# Tuning a nanobody against a SAM-dependent methyltransferase

The target was a class I SAM-dependent methyltransferase from Actinomycetes, or possibly one domain of it: MGDHRSVEDLHAPPALNHPPASFELIMLFAVLTCVPSDTAQRELTAELHRLLAPGGVLYVSDLMLQTDDHHKDRYHRSPAGTPYGVFTTTDGAVCRHHDREHLRGLLADFDLTAERRLEVPTMNGSRATAVQLLAHRR

The binder began as this 118-residue nanobody: QVKLEESGGGLVQAGGSLRLSCAASGRTGSIFEMGWFRQTPGKERELVAAIDVPDGDTHYADSVKGRFTISRDNAKSTVYLQMNSLKPEDTAVYYCAAQTLIGFSEYWGPGTQVTVSS

In silico complex, binder last:
Amino acid sequence: MGDHRSVEDLHAPPALNHPPASFELIMLFAVLTCVPSDTAQRELTAELHRLLAPGGVLYVSDLMLQTDDHHKDRYHRSPAGTPYGVFTTTDGAVCRHHDREHLRGLLADFDLTAERRLEVPTMNGSRATAVQLLAHRR
Amino acid sequence: QVKLEESGGGLVQAGGSLRLSCAASGRTGSIFEMGWFRQTPGKERELVAAIDVPDGDTHYADSVKGRFTISRDNAKSTVYLQMNSLKPEDTAVYYCAAQTLIGFSEYWGPGTQVTVSS
């Protein structure tokens, strides 16, 4: 995964051909928002766990649930039965923003050793809530 | 680090169309926002359009709304600006910009000239 092109592989399948413990570091930058399915996310994190060496690091950086009215409206428009935070982009892609509880649950098999919540300015003068997580494979 | 390269600028008659492209290379997986700015001599750069990555939310300056469309490819390494119904007032150097989730750094392209003749 760290040697994988994370930018171009928003919905990349698990890397089944890599041996266990192949990587010391895997970076997930803006990946989880492009994997809205709970099942697909669990499959991804299980594969990341297999690929990391013991004590290896998973570094996550992504956007969280936003609290502004525009995003809340988008989340409420999601189809019934989908988790809160799922939304459809103008291009028709399905994305998901996550809260802290979800991310902690998704990474339950890791030691979450650092968490940083950030408010960052956007190009249009608004602010976005982001998170950075460091998680170690046990 | 991220490197940005614009293309598609040029000379066009008023009422015409141009499509700008911005190719990102390097550590592009960390990009969470890309956009287009423009600058005329003696003025500050102004936002034209921005797109959030990966969620695809877009924002436009009032002066281009309805005429310009920002979009990206599925790989999220290239962003486009479709410029329709061009006016002489749209004449400027157009710059691509990206903001990353690592350190929240901003990266800029060298710019491409768009000239709209009356």

In the starting model, the binder's CDR3 loop lay against target residues F29, A30, S61, L118 and V120. Its CDR1, CDR2 and framework gathered around the target's loop residue M123, while CDR2 also reached H70 and R74 on a target helix.

All structures and shifts in binding here came from computation, not experiment. Numbering runs sequentially along each chain, without an antibody scheme. Each variant was made from the best design so far, the parent sequence, and only a predicted improvement replaced that parent.

## T28L, G29V, P54S and H59M

In CDR1, T28 had no lasting contact and G29 grazed target F29 and A30. In CDR2, P54 brushed target T89 and H59 rested on target N124. With all four mutated, predicted binding was probably indistinguishable from the parent's.

M59 kept the contact with target N124, L28 found no partner, and V29 and S54 touched the target only lightly. Little seemed to have been gained or lost.

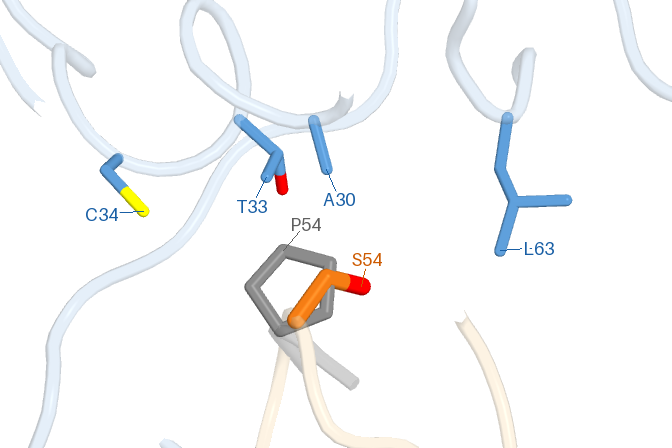
P54S beside target A30, T33, C34 and L63, with the old side chain gray, the new one orange and target residues blue. In every panel, a dashed line is a polar contact in that particular model; the text follows the consensus of the predictions, so the two can differ.

## F104W

This mutation enlarged a CDR3 ring that sat against target L118, V120 and A130. We'd expect the variant to bind about as well as the parent sequence.

The tryptophan could not be placed reliably. This hydrophobic patch may accept another aromatic side chain without rewarding the extra size.

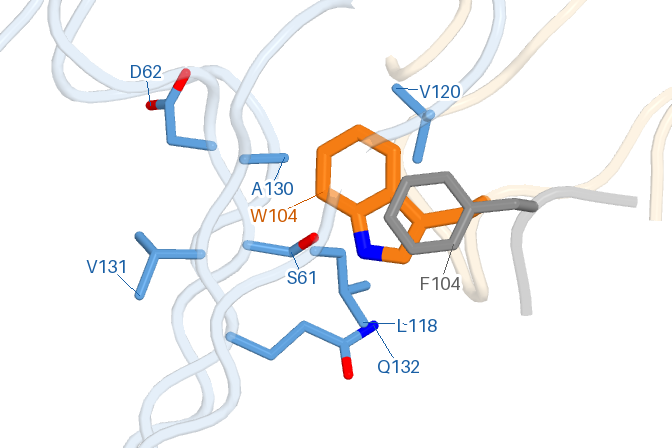
F104W with nearby target residues, including L118, V120, A130 and Q132.

## F32W, G56Y, D57S and A97G

D57 in CDR2 made a hydrogen bond to target H70 and a salt bridge with target R74. The others made faint contacts: F32 in CDR1 with target L63 and V120, G56 in CDR2 with target T90, and A97 in CDR3 with target M123. The variant's computed affinity appeared lower than the parent's.

No dependable pose emerged. Serine cannot form a salt bridge, which made D57S a plausible cause, but the four effects could not be separated.

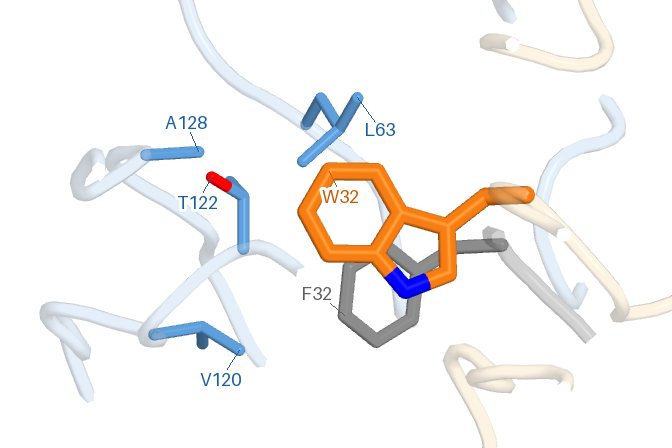
F32W beside target L63, V120, T122 and A128.

## L101R

L101 in CDR3 nestled against target A30 and S61, and its backbone hydrogen-bonded to that serine. With arginine there, the prediction was a binder likely looser than the parent.

The model left the new contacts unresolved. A long, charged side chain probably fitted poorly where a compact hydrophobic one had been.

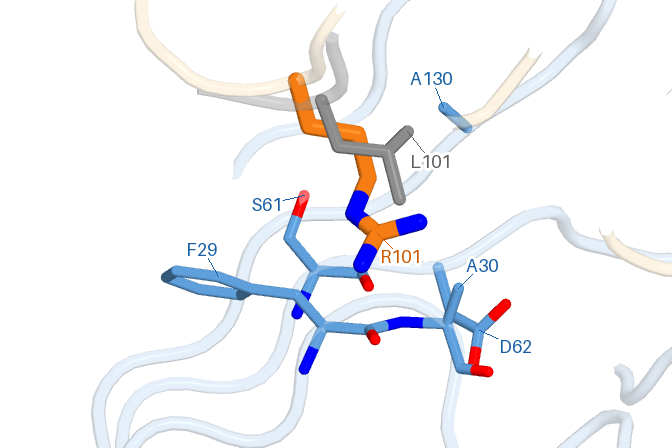
L101R laid onto the parent's pose, near target F29, A30, S61 and D62.

## G29D, D55E, G56Y and Q99K

G29 in CDR1 skimmed target F29 and A30. In CDR2, D55 just reached target H71, R74, F87 and T89, and G56 brushed target T90. Q99 in CDR3 hydrogen-bonded to the backbone of target P121. Modelled engagement with the target likely strengthened, and this variant became the parent sequence.

E55 now lay against target H71, R74, F87 and H97, with a hydrogen bond to H71 and a backbone hydrogen bond to R74. D29 met target H11, Y56 covered target T90, and K99 kept the P121 bond while adding contact with target M123. Glutamate's extra reach may have helped, though no single mutation could take the credit.

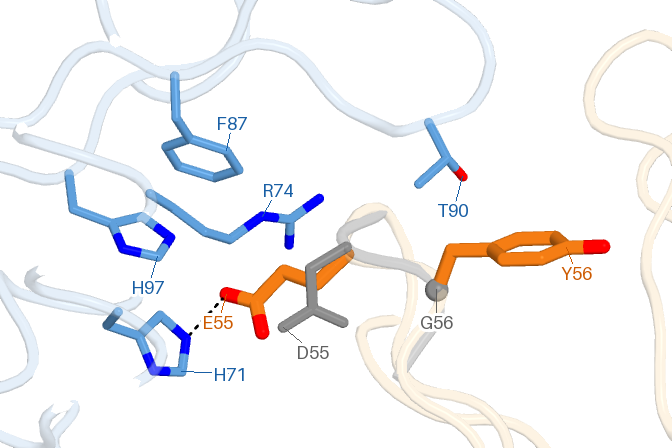
D55E and G56Y near target H71, R74, F87, T90 and H97, with the old binder laid onto the new pose.

## L101D

In the new parent, L101 touched target A30, S61, D62 and L63 and kept its backbone bond to S61. For the aspartate variant, we'd expect far weaker binding.

There was no trustworthy pose to inspect. Since both charges had now fared badly here, the likely problem was losing hydrophobic packing while pulling a charged group away from water.

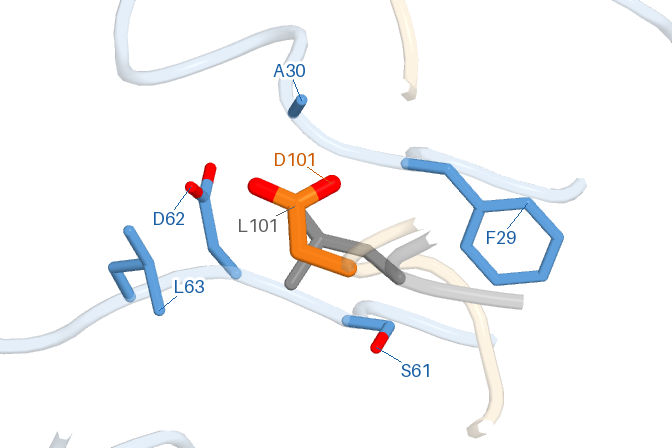
L101D laid onto the parent's pose, among target F29, A30, S61, D62 and L63.

## A97K

Lysine replaced the small A97 at the base of CDR3, which only grazed target M123. Predicted affinity seemed about the same as the parent's.

K97 leaned on target M123, and binder E55 gained a salt bridge with target R74. These added contacts brought no clear benefit, so alanine stayed.

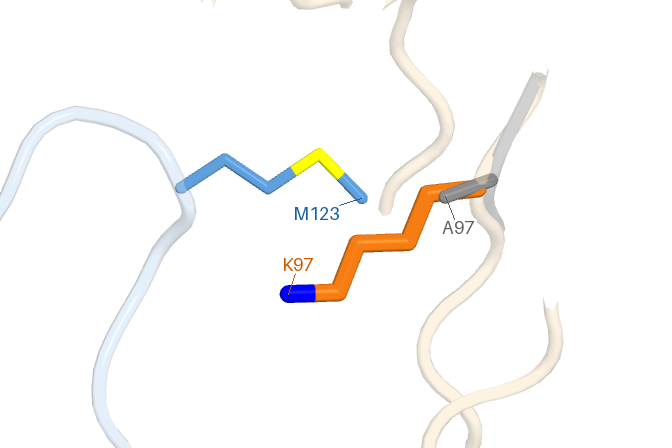
A97K next to target M123.

## G103Q

G103 in CDR3 made glancing contact with target Q132. Changing it to glutamine gave a binder predicted to be roughly level with the parent.

Q103 made the same faint contact, suggesting that a side chain here had little to grip.

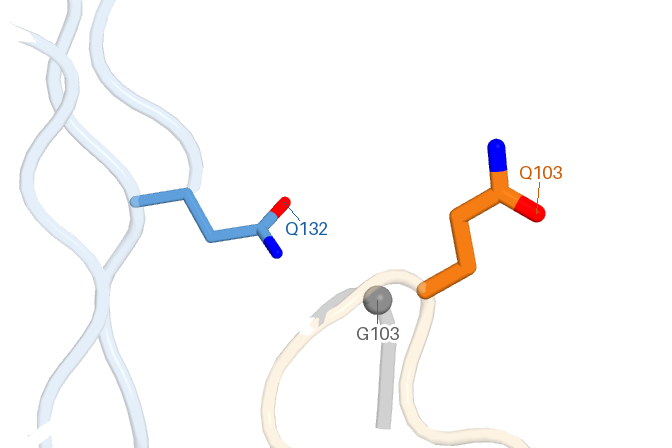
G103Q next to target Q132.

## F32W

This time F32 in CDR1, which rested on target L63, was mutated alone. In the model, engagement with the target likely held steady.

W32 spread across target L63, V120, T122 and A128, so there appeared to be room for it, though no reward. This hinted that F32W had not driven the earlier four-mutation loss, although the parent had since changed.

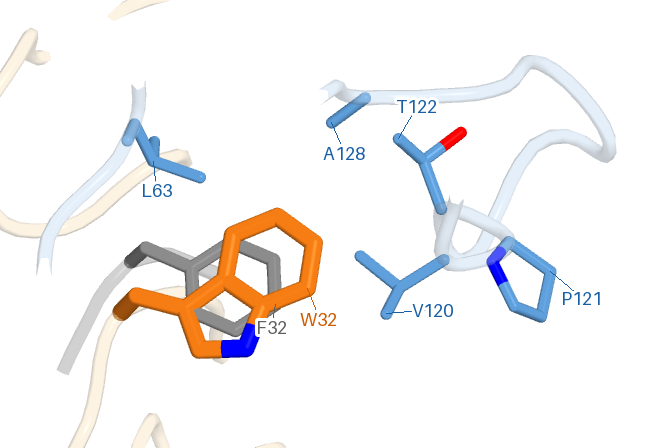
F32W with target L63, V120, P121, T122 and A128.

## E33V

E33 in CDR1 lay along target T122 and M123 and hydrogen-bonded to the M123 backbone. The prediction flagged E33V as probably far looser than the parent sequence.

The variant's pose was uncertain. Valine is shorter and its side chain cannot form that bond, so the target loop probably needed a polar partner as well as packing.

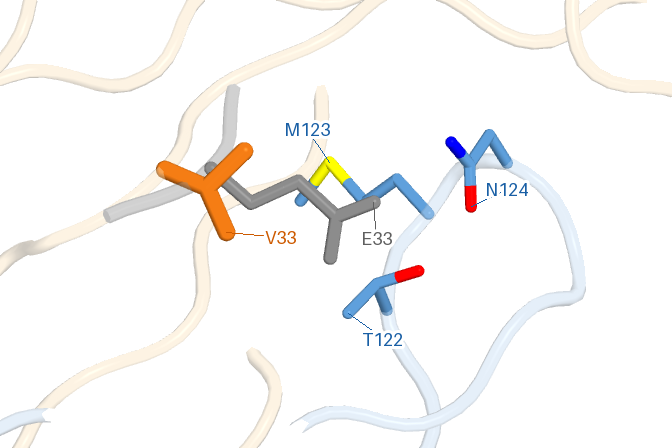
E33V beside target T122, M123 and N124.

## P54I

Isoleucine replaced P54 in CDR2, which by now sat against target C95. We'd expect this variant to bind more strongly than its parent, and the mutation was carried forward.

I54 settled against target A30. Binder E55 gained a salt bridge with target R74, while binder L101 lost its contact with target D62. Serine had brought no gain here, albeit alongside other mutations, so hydrophobic bulk may have mattered more than simply removing proline.

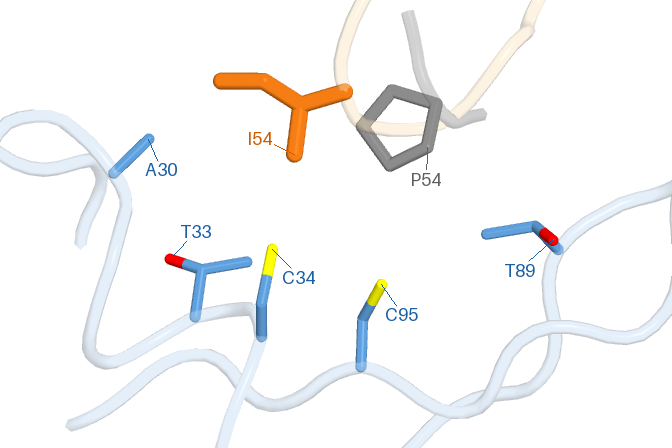
P54I among target A30, T33, C34, T89 and C95.

## M34F, I54E, H59T and A97H

M34 in CDR1 and A97 in CDR3 both skimmed target M123. In CDR2, I54 contacted target A30 and H59 contacted target N124. Computed affinity appeared to fall far below the parent's.

No reliable pose was found. Putting a charge at the newly hydrophobic position 54 was one possible cause, but the other three mutations could also have contributed.

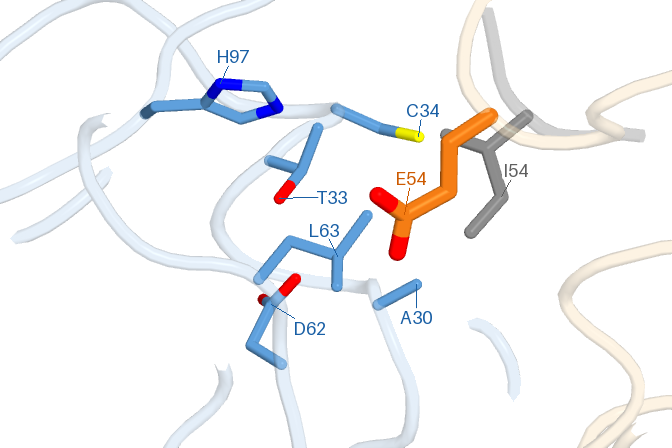
I54E laid onto the parent's pose, near target A30, T33, C34 and L63.

## S30T, L101R, I102F and F104I

S30 in CDR1 and L101 and I102 in CDR3 all pressed on target F29. L101 also touched target A30 and S61, with backbone bonds to S61 and Q132, while F104 covered target L118, V120, A130 and Q132. The forecast was a binder likely much looser than the parent.

R101 still met target F29 but lost both backbone bonds. T30 and F102 made only faint contacts, and I104 had no lasting partner. New contacts from binder F32, E55 and Y56 apparently could not offset the loosening of CDR3. L101R had already hurt alone, but its share of this loss was unclear.

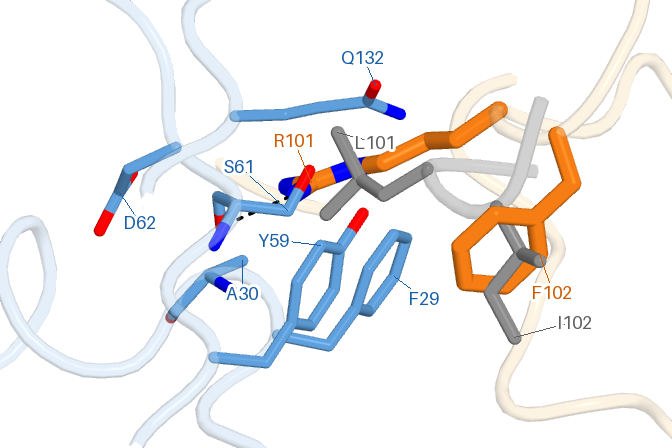
L101R and I102F with target F29, A30, Y59, S61, D62 and Q132.

## Y56L

Y56 in CDR2, now resting on target D91, was changed to leucine. Predicted engagement with the target likely stayed level.

L56 touched the same residue, suggesting that this contact needed neither the ring nor its hydroxyl. The parent kept tyrosine.

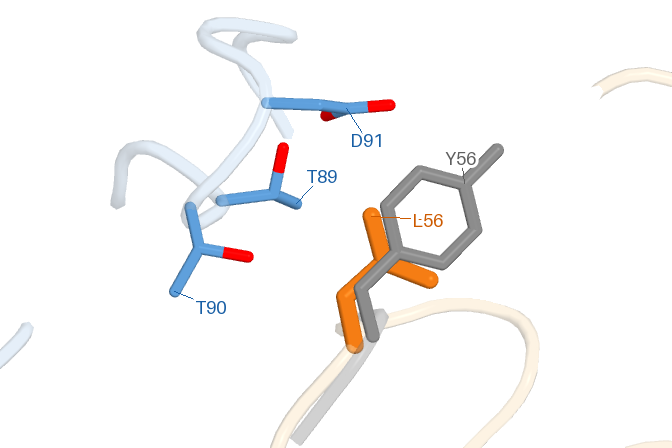
Y56L beside target T89, T90 and D91.

## D52M

Methionine replaced D52, a CDR2 residue with no lasting target contact. The calculation marked this variant as probably far tighter than its parent, and it became the new parent sequence.

M52 only brushed target L63 and T122. Binder E55 traded its hydrogen bond to target H71 and salt bridge with R74 for a backbone bond to R74 and contact with target H97. Binder D57 also settled against target H70. These contacts did not explain so large a gain. One possibility was that removing an unpaired charge made this surface less costly to bury.

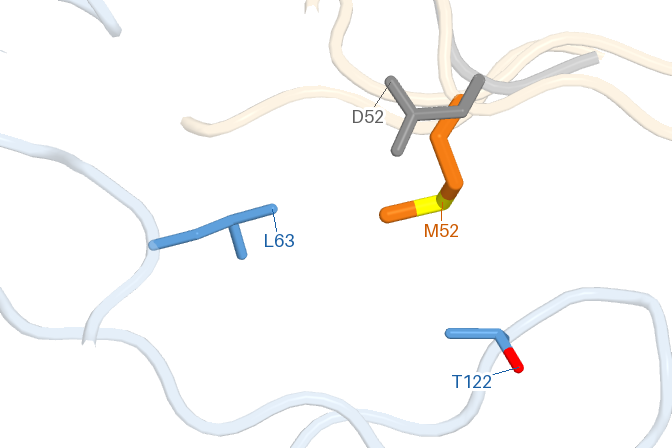
D52M near target L63 and T122.

## S30R

S30 in CDR1, which lay against target F29, became arginine. Here we'd expect weaker binding than the parent's.

R30 kept that contact and added a salt bridge with target D9, while binder H59 gained a hydrogen bond to target N124. The contacts therefore did not account for the loss. Confining a long, well-hydrated side chain may have cost more than the bridge returned.

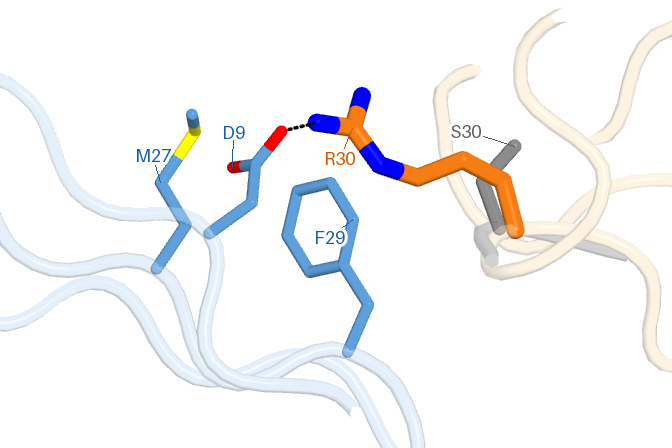
S30R with target D9, M27 and F29.

## F32W, E33F, A97G and F104Y

In CDR1, F32 grazed target L63 and V120, while E33 held target T122 and M123 and bonded to the latter's backbone. In CDR3, A97 brushed target M123 and F104 covered target L118, V120, A130 and Q132. Modelled engagement likely faded sharply.

The complex could not be modelled with confidence. E33F was the leading suspect, since it removed the same hydrogen-bonding group as E33V, whereas F32W alone had been tolerated. Neither A97G nor F104Y was tested separately.

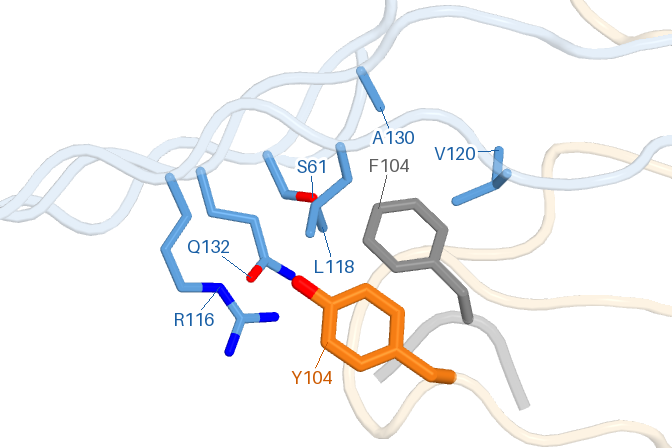
F104Y laid onto the parent's pose, near target L118, V120, A130 and Q132.

## What this target wants from a binder

The best design overall was the D52M variant, which also carried G29D, P54I, D55E, G56Y and Q99K: QVKLEESGGGLVQAGGSLRLSCAASGRTDSIFEMGWFRQTPGKERELVAAIMVIEYDTHYADSVKGRFTISRDNAKSTVYLQMNSLKPEDTAVYYCAAKTLIGFSEYWGPGTQVTVSS

It was predicted to bind far better than the starting nanobody, with a confidently modelled interface.

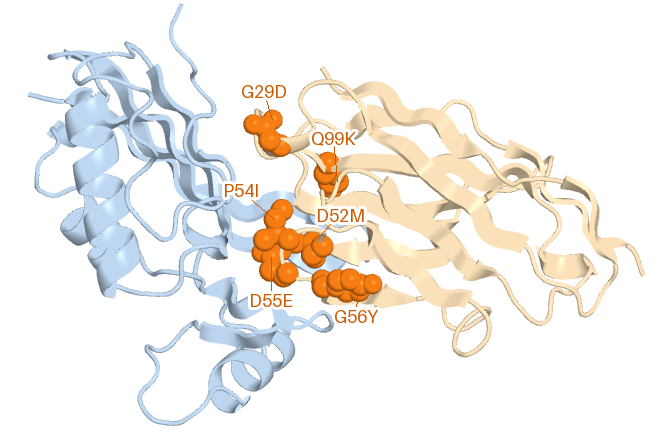
The whole final complex, with the target pale blue, the binder pale orange and side chains that differ from the start as orange spheres.

The predictions favor a hydrophobic CDR3 across the target's strands. That means leucine at binder position 101, with backbone bonds to target S61 and Q132, I102 against target F29, and an aromatic ring at 104 over target L118, V120 and A130. At target M123, they favor binder E33 bonding to the backbone while binder F37, L47 and A50 supply packing.

In CDR2, they favor hydrophobic side chains at 52 and 54, the two positions where a single mutation improved predicted binding. The acidic E55 and D57 appear to suit the region around target H70 and R74, though neither was tested alone, and either tyrosine or leucine serves at 56.

The predictions argue against a charge at binder position 101, a nonpolar residue at 33, aspartate at 52 and arginine at 30. They also give no reason to add bulk just for contact: W32 and K97 each touched more of the target without improving predicted binding.